Side-chain swaps in a minibinder against a Clostridium dUTPase

The target is a dimeric dUTPase of the all-alpha-NTP-PPase (MazG) superfamily, from Clostridium.

Target sequence: MNLNKLFDLQRVLNDKLVEGHELDEYVLSQRKALGLHVQIGKLANSTNCFRFWGKKDSIDRKVVLEDYLYSLFFILSIGIDKCYTDITLNPRHSEYCLTDQFLTLYIDINDLVITSSKDHYKTIFDDFLALGLSLGFTEEEIENAYIETMTNLKKIK

Starting binder: SVRDLLRDARSPEELRAALAEAAEFIEEWEAAGGDGTDDPEEIEFMDSARRLVRVGEESLSFQ

Predicted complex (target, then binder):
Amino acid sequence: MNLNKLFDLQRVLNDKLVEGHELDEYVLSQRKALGLHVQIGKLANSTNCFRFWGKKDSIDRKVVLEDYLYSLFFILSIGIDKCYTDITLNPRHSEYCLTDQFLTLYIDINDLVITSSKDHYKTIFDDFLALGLSLGFTEEEIENAYIETMTNLKKIK
Amino acid sequence: SVRDLLRDARSPEELRAALAEAAEFIEEWEAAGGDGTDDPEEIEFMDSARRLVRVGEESLSFQ
Repeated sequence: MNLNKLFDLQRVLNDKLVEGHELDEYVLSQRKALGLHVQIGKLANSTNCFRFWGKKDSIDRKVVLEDYLYSLFFILSIGIDKCYTDITLNPRHSEYCLTDQFLTLYIDINDLVITSSKDHYKTIFDDFLALGLSLGFTEEEIENAYIETMTNLKKIK
Repeated sequence: SVRDLLRDARSPEELRAALAEAAEFIEEWEAAGGDGTDDPEEIEFMDSARRLVRVGEESLSFQ
């Protein structure tokens, strides 16, 4: 995965999104952390991984990928704001079920909020990429889908 | 190990291969009488292996 390319594209988006908005750095940081929590929850919901009730509905892989990319957007955006972009990721398929992976991601995000560090940020990103493998996405598929989606947003706006 | 096979899978194809290999290990252990064992360490090892197979099967369901 070409991480520098993803951060470069996200940096352009970050600059556009804050134009005309005067937010305190702390307020923006908290809002992005909450936004990430919400997006992870939407992703968990689209996987149906925690449902113990109702009929077993089919999974819409396109919706799952869309929710995954919105979560990735917040992760990249946070890394830029905190200057944690100089990291090396080593994603491996998780040994945990999806429900446990989502619970771990919430812990990882809160660790970053409580104690901001490059190591805590790297842990979020590594665990998030492991989740992507568990959802049947390859690193190449994630990279290409993110670039396509965010390039189209840049052209429109 | 079953854990390493799972963790090293980078694609659905590799995951399918890893699960097939893990299932073969479990079958061979059971055929050798392992499912009748009273050894707590052996029981936990095989329970962990079966759990990891179920984790991988969940992952494949998203294909």

All structures and binding effects described here are inferred by computation, and none has been measured.

1. The first mutant is D8L+A9R+V55Q. The binder's D8, in helix 1, forms a salt bridge with the target's R92, and its loop residue A9 grazes the target's H93 and L133. V55, in binder helix 3, rests against the target's E95, Y96 and C97. Together the swaps are predicted to diminish binding, and no reliable pose emerges. Leucine cannot keep the salt bridge, and the new arginine may repel the target's R92, but the three effects cannot be separated.

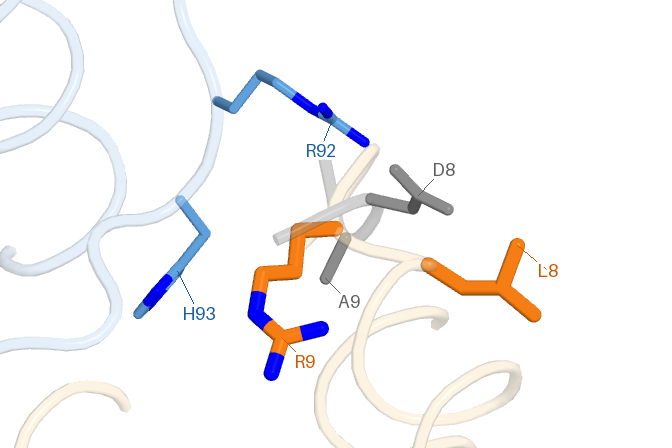
A9R and D8L, overlaid on the starting pose near the target's R92 and H93, with old side chains gray, new ones orange and target residues blue. Dashes in these pictures mark polar contacts in a single prediction; the text goes by what most predictions agree on, which may be fewer bonds.

2. Next comes R3D+S59I+F62W. The binder's R3 makes a salt bridge with the target's E95, and S59 hydrogen-bonds to the target's H93 and the backbone of S134. F62 sits among the target's T47, I59, L98 and L135. Binding is predicted to diminish, with the binder's placement left uncertain. Each swap has a plausible cost: a reversed charge facing a glutamate, a lost hydroxyl and a larger ring to accommodate.

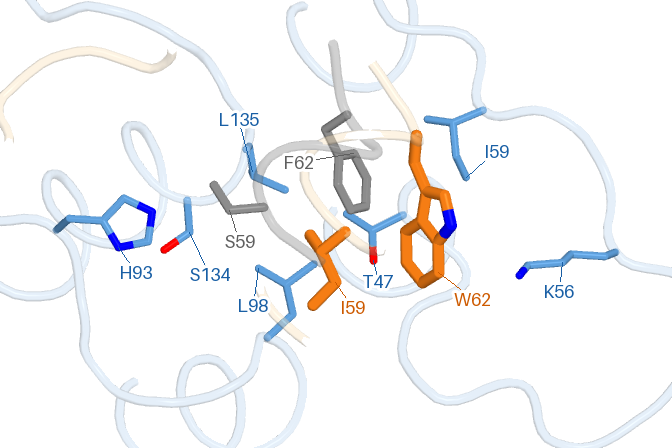
F62W and S59I on the starting pose, with the target's T47, I59, H93, L98, S134 and L135.

3. F62L alone changes the binder's phenylalanine in that mostly hydrophobic patch of target T47, I59, L98 and L135. It is predicted to diminish binding, and the complex cannot be modelled with confidence. In this starting context, the smaller leucine may cover too little of the patch.

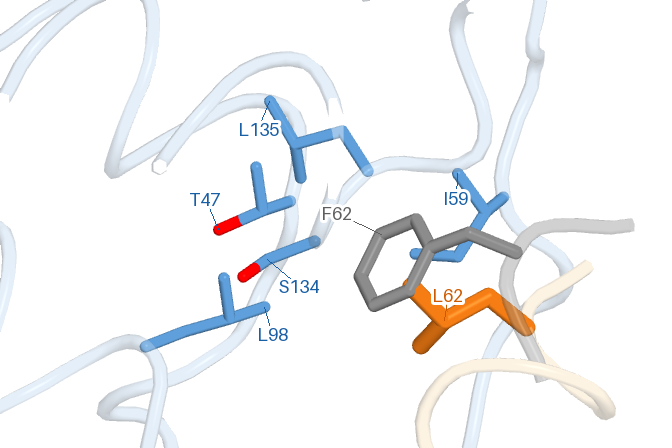
F62L on the starting pose, beside the target's T47, I59, L98 and L135.

4. R10L+E58N+F62H alters the same phenylalanine and two charged binder residues. R10 hydrogen-bonds to the backbone of the target's P91, close to the like-charged R92, while E58 lies against the target's L98 and hydrogen-bonds to its backbone. The combination is predicted to diminish binding and gives no dependable pose. Leucine has no side-chain donor, asparagine has less reach than glutamate, and histidine brings polarity to a greasy patch. Any of these could contribute.

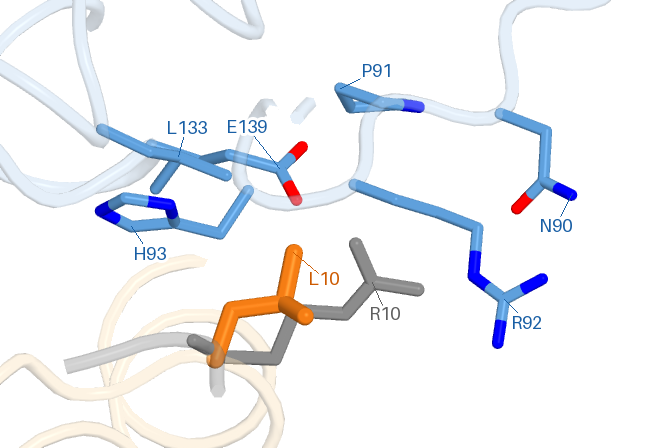
R10L on the starting pose, with the target's P91, R92 and H93 among the residues drawn.

5. A9V enlarges the binder's loop alanine, which only brushes the target's H93 and L133. The swap is predicted to diminish binding, leaving no convincing complex. So light a contact hardly explains this, though a beta-branched side chain might distort the loop.

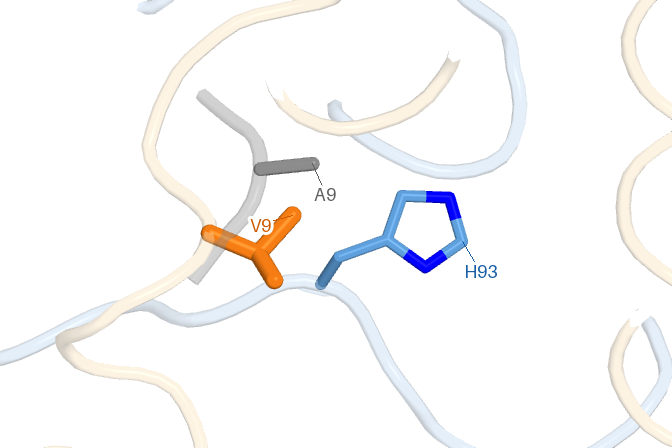
A9V on the starting pose, next to the target's H93.

6. In R7K+L52I+F62I, each residue keeps its broad chemical class. The binder's R7 lies along the target's R92, despite their like charges, and shares a backbone-to-backbone hydrogen bond with the target's H93. L52 touches the target's E95, and F62 occupies the hydrophobic patch. Diminished binding is predicted, without a trustworthy pose. Shape may matter here, since lysine lacks arginine's flat guanidinium and isoleucine branches close to the helix backbone, but no swap is tested alone.

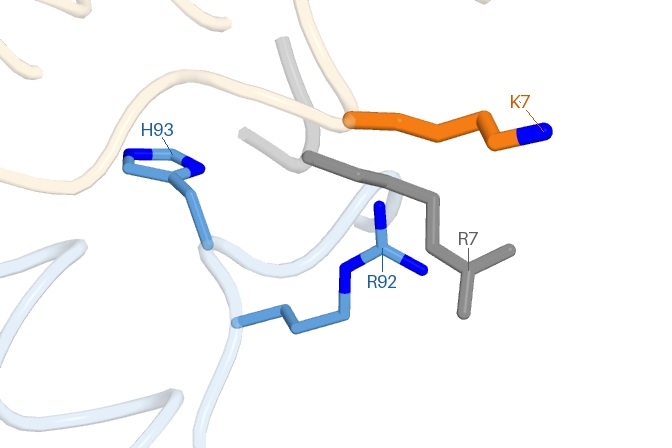
R7K on the starting pose, beside the target's R92 and H93.

7. V55L adds a carbon to the binder valine that meets the target's E95, Y96 and C97. This is predicted to diminish binding, and the binder finds no clear placement. A longer side chain may hold helix 3 away from the target's loop, which would also fit the earlier mutant with glutamine here.

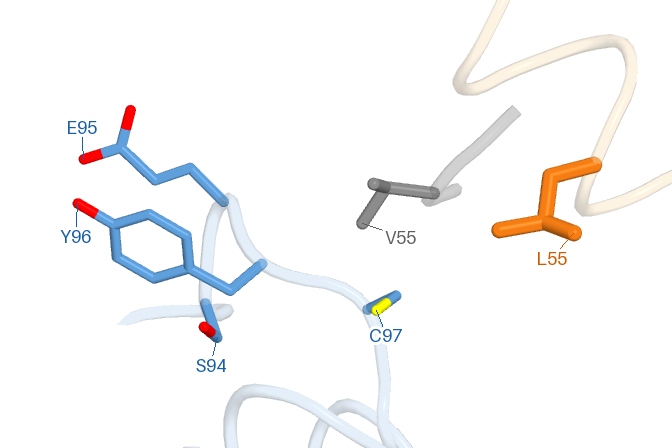
V55L on the starting pose, against the target's S94, E95, Y96 and C97.

8. A9I returns to the binder alanine at the edge of the target's H93 and L133. Binding is predicted to diminish, again with an unresolved pose. Arginine, valine and isoleucine have now all appeared here in poorer mutants, suggesting that the loop prefers a small residue, although the contacts do not show why.

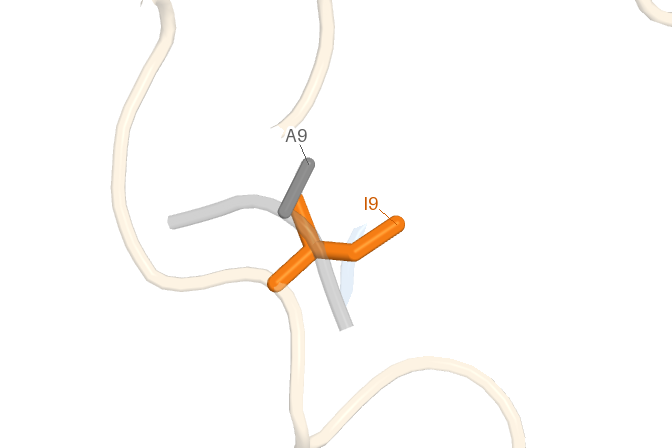
A9I on the starting pose, with no target residue near enough to draw.

9. F62Q puts an amide in place of the binder's ring among the target's T47, I59, L98 and L135. The swap is predicted to diminish binding, and no credible complex forms. Glutamine probably gives up hydrophobic contact and gains little in return for taking its polar end out of water.

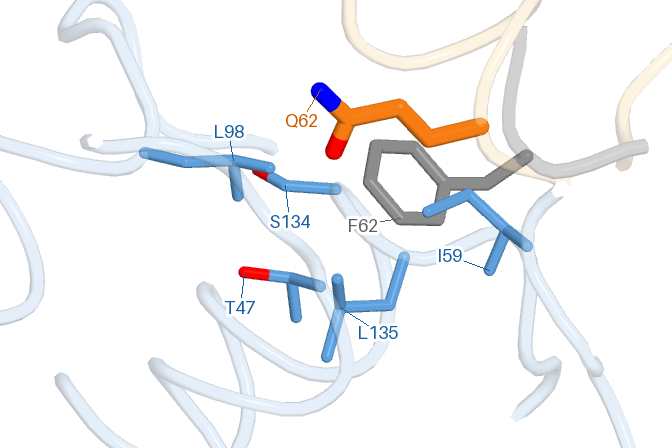
F62Q on the starting pose, with the target's T47, I59, L98 and L135.

10. L6I moves a branch point in binder helix 1, where the leucine leans on the target's H93 and E95. It is predicted to boost binding substantially and becomes the current lead. The isoleucine itself only skims H93, but other binder residues engage: D4 forms a salt bridge with the target's R92, the A9 backbone hydrogen-bonds to the target's H93, and L15 settles against that histidine. Meanwhile the binder's R3 loses its salt bridge to the target's E95, and E58 lets go of the target's L98. The benefit seems indirect, perhaps a reseating of the binder along the target's loop.

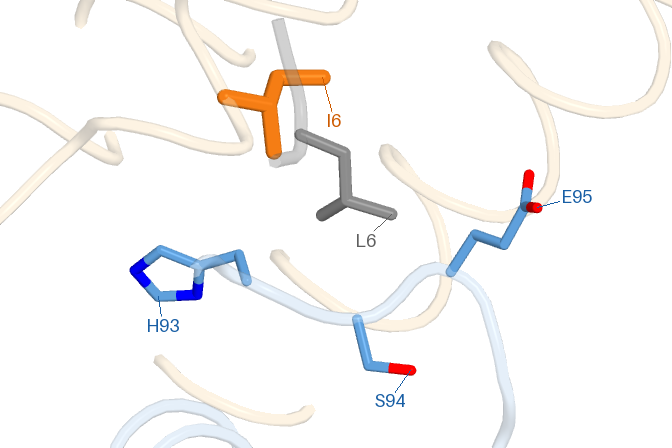
L6I beside the target's H93, S94 and E95.

11. G36D, made on the new lead, replaces a binder loop glycine that has no lasting contact with the target. Predicted binding is essentially unchanged. The aspartate also stays clear of the target, which probably explains the indifference, and the swap is not kept.

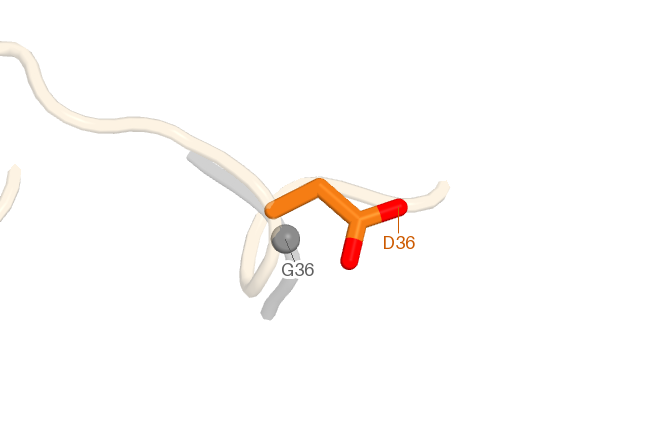
G36D, with no target residue close enough to show.

12. The next mutant is D8R+S48L+F62W. In the current lead, D8 pairs with the target's R92 and S48 hydrogen-bonds to the target's E95. F62 contacts the target's I59, L98 and L135, and its backbone hydrogen-bonds to the target's R61. The trio is predicted to diminish binding sharply, and the pose becomes unreliable. Turning a salt bridge into a repulsion is an obvious suspect, but the lost hydroxyl and the bulky tryptophan could matter as much.

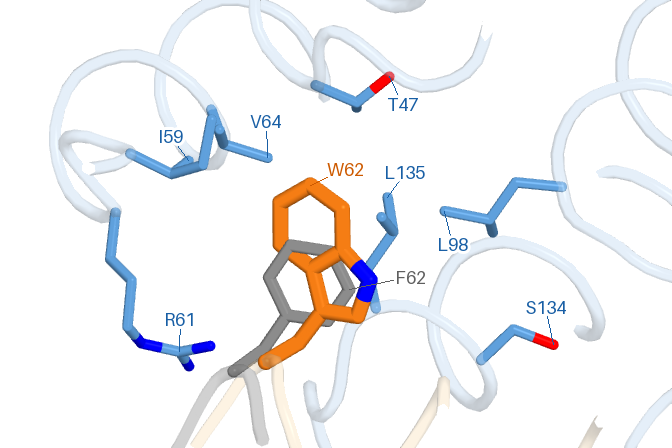
F62W with the target's I59, R61, L98 and L135 among the surrounding residues.

13. V53I+V55A+F62L changes three residues of binder helix 3. V53 has no stable target contact, V55 touches the target's E95 and Y96, and F62 meets the target's I59, L98 and L135. This mutant is predicted to boost binding, and all three swaps join L6I in the current lead. I53 remains off the interface, A55 touches only E95, and L62 keeps I59, L135 and the backbone bond to the target's R61. The binder's E58 regains its packing and hydrogen bond with the target's L98 and also reaches C97, while S59 and Q63 lose hydrogen bonds to the backbone of the target's L133 and G136, respectively. Smaller side chains may let the helix settle differently, though no single swap can be credited. F62L alone fared worse in the starting binder, so its effect may depend on the other changes.

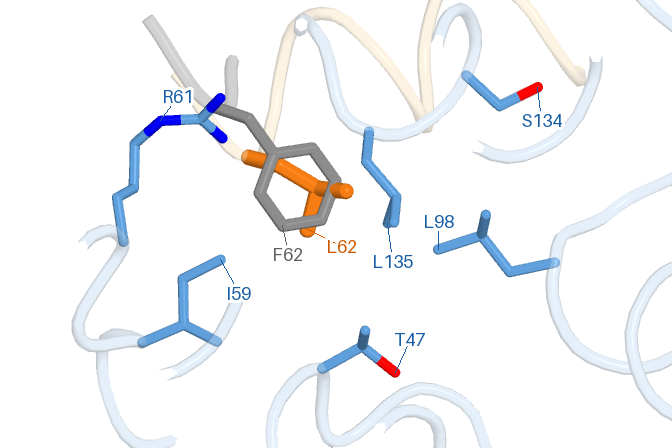
F62L near the target's I59, R61, L98 and L135.

14. I6N+D8E+A55G alters the binder's light touch on the target's H93, its salt bridge to R92 and its contact with E95, in that order. A large drop in binding is predicted, with no secure pose. Glutamate keeps the charge but changes the reach, while asparagine and glycine remove hydrophobic surface and tend to weaken helices. Their separate shares are unknown.

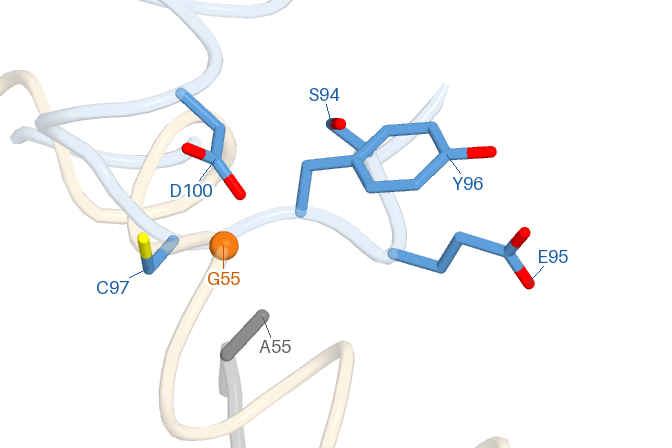
A55G overlaid on the current lead's pose, with the target's E95, Y96 and C97 among the residues shown.

15. E58M replaces the binder glutamate that lies against the target's C97 and L98 and hydrogen-bonds to the L98 backbone. It is predicted to diminish binding greatly, leaving the placement in doubt. Methionine has a similar length but no carboxylate, so the polar contact is probably what is missed, even beside hydrophobic target residues.

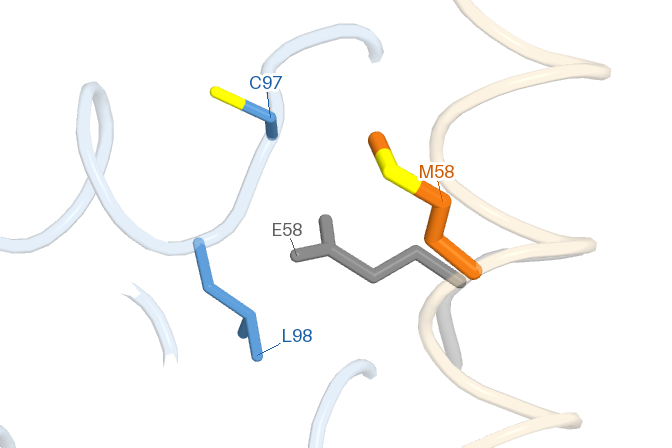
E58M on the current lead's pose, next to the target's C97 and L98.

16. S59P changes the binder serine that nestles against the target's S134 and hydrogen-bonds to its backbone. Binding is predicted to diminish steeply, and no well-defined complex remains. Proline removes the hydroxyl, as isoleucine did in an earlier combination, and is also likely to disrupt the end of helix 3.

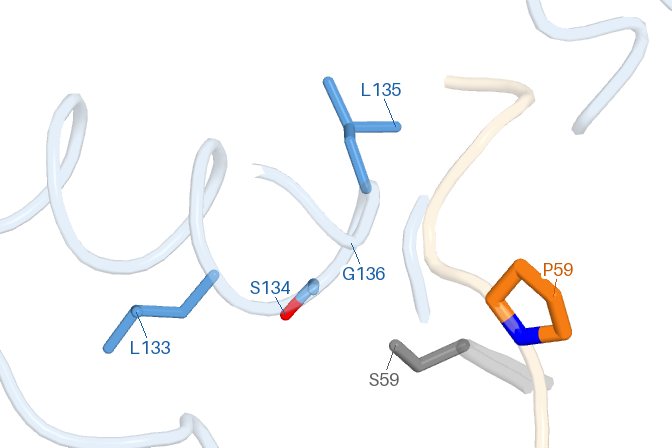
S59P on the current lead's pose, beside the target's L133, S134, L135 and G136.

17. L62K introduces a charge where the binder's leucine contacts the target's I59 and L135 and its backbone bonds to the target's R61. The swap is predicted to diminish binding severely, without a believable pose. Lysine is likely a poor match for both the hydrophobic patch and the nearby arginine, consistent with the result for glutamine here.

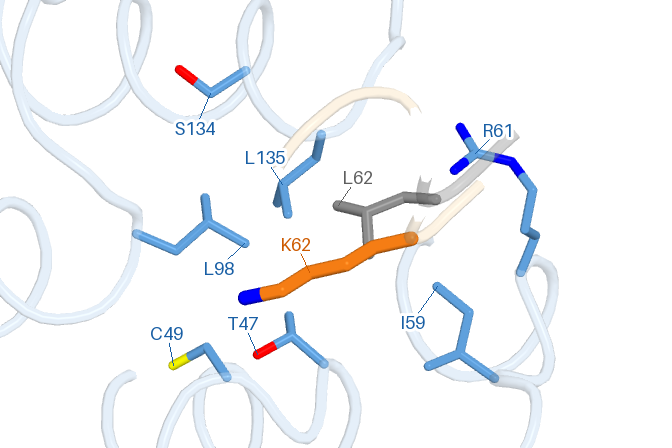
L62K on the current lead's pose, with the target's I59, R61 and L135 among the residues drawn.

18. R7D reverses the charge of the binder arginine that rests on the target's R92 and pairs backbones with H93. It is predicted to diminish binding by a wide margin, and the pose is no longer dependable. Charge alone would favor aspartate, so the arginine's long packing surface probably matters more. A third acid beside the binder's D4 and D8 might also unsettle helix 1.

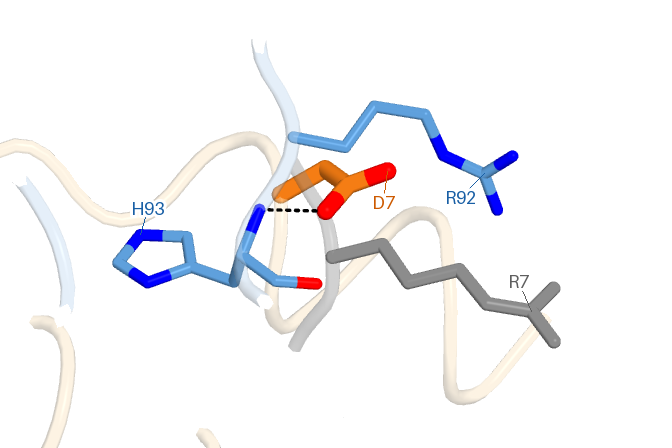
R7D near the target's R92 and H93.

19. A49L enlarges an alanine in binder helix 3 that makes no persistent target contact. The swap is predicted to boost binding and is kept. The leucine does not engage the target either, but the binder's P12 now touches the target's G136, and the L62 backbone loses its bond to the target's R61. These contacts do not readily explain the gain; better packing within the binder is one possibility.

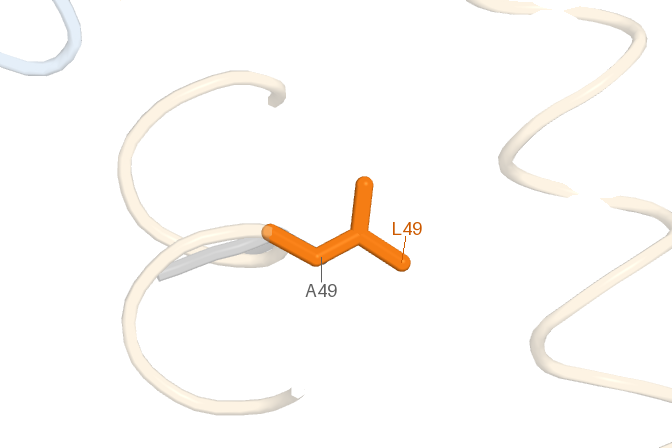
A49L, with no target residue within drawing range.

The best design overall is L6I+A49L+V53I+V55A+F62L, which has a confidently modelled interface and is predicted to bind far better than the starting binder.

Final binder: SVRDLIRDARSPEELRAALAEAAEFIEEWEAAGGDGTDDPEEIEFMDSLRRLIRAGEESLSLQ

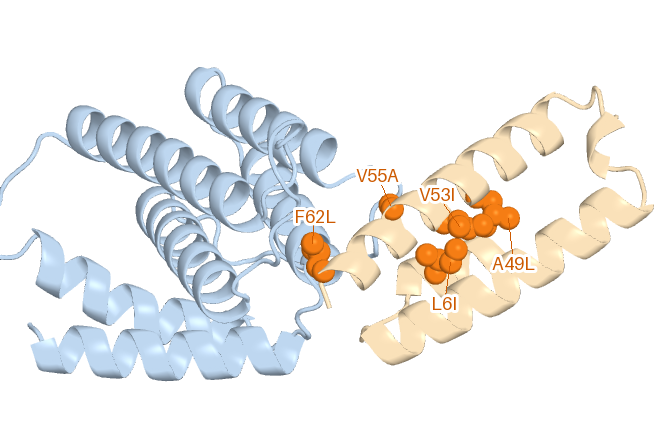
The whole final complex, with the target pale blue, the binder pale orange and side chains that differ from the start as orange spheres.

For this target, the predictions favor a binder that follows the exposed chain from P91 to L98. Binder acids at 4 and 8 pair with the target's R92, and an arginine at 7 packs along it. The binder's backbone at 7 and 9 hydrogen-bonds to the target's H93, with L15 alongside, and R10 bonds to the backbone of the target's P91. Alanine is preferred at 9. On helix 3, the binder's S48, R51, L52 and A55 surround the target's E95, supplying a hydrogen bond, a salt bridge and packing, and position 55 appears best kept compact. Further along, the favored residues are a glutamate at 58 for the target's L98 backbone, a serine at 59 for its S134 backbone, and a hydrophobic side chain at 62 for its I59 and L135.

The predictions argue against aspartate at binder position 7, bulk at 9, longer side chains at 55, methionine at 58, proline at 59, and polar or charged residues at 62. They favor isoleucine at 6 and leucine at 49 even though these make little or no target contact, which suggests that how the binder holds its helices matters along with the side chains it presents.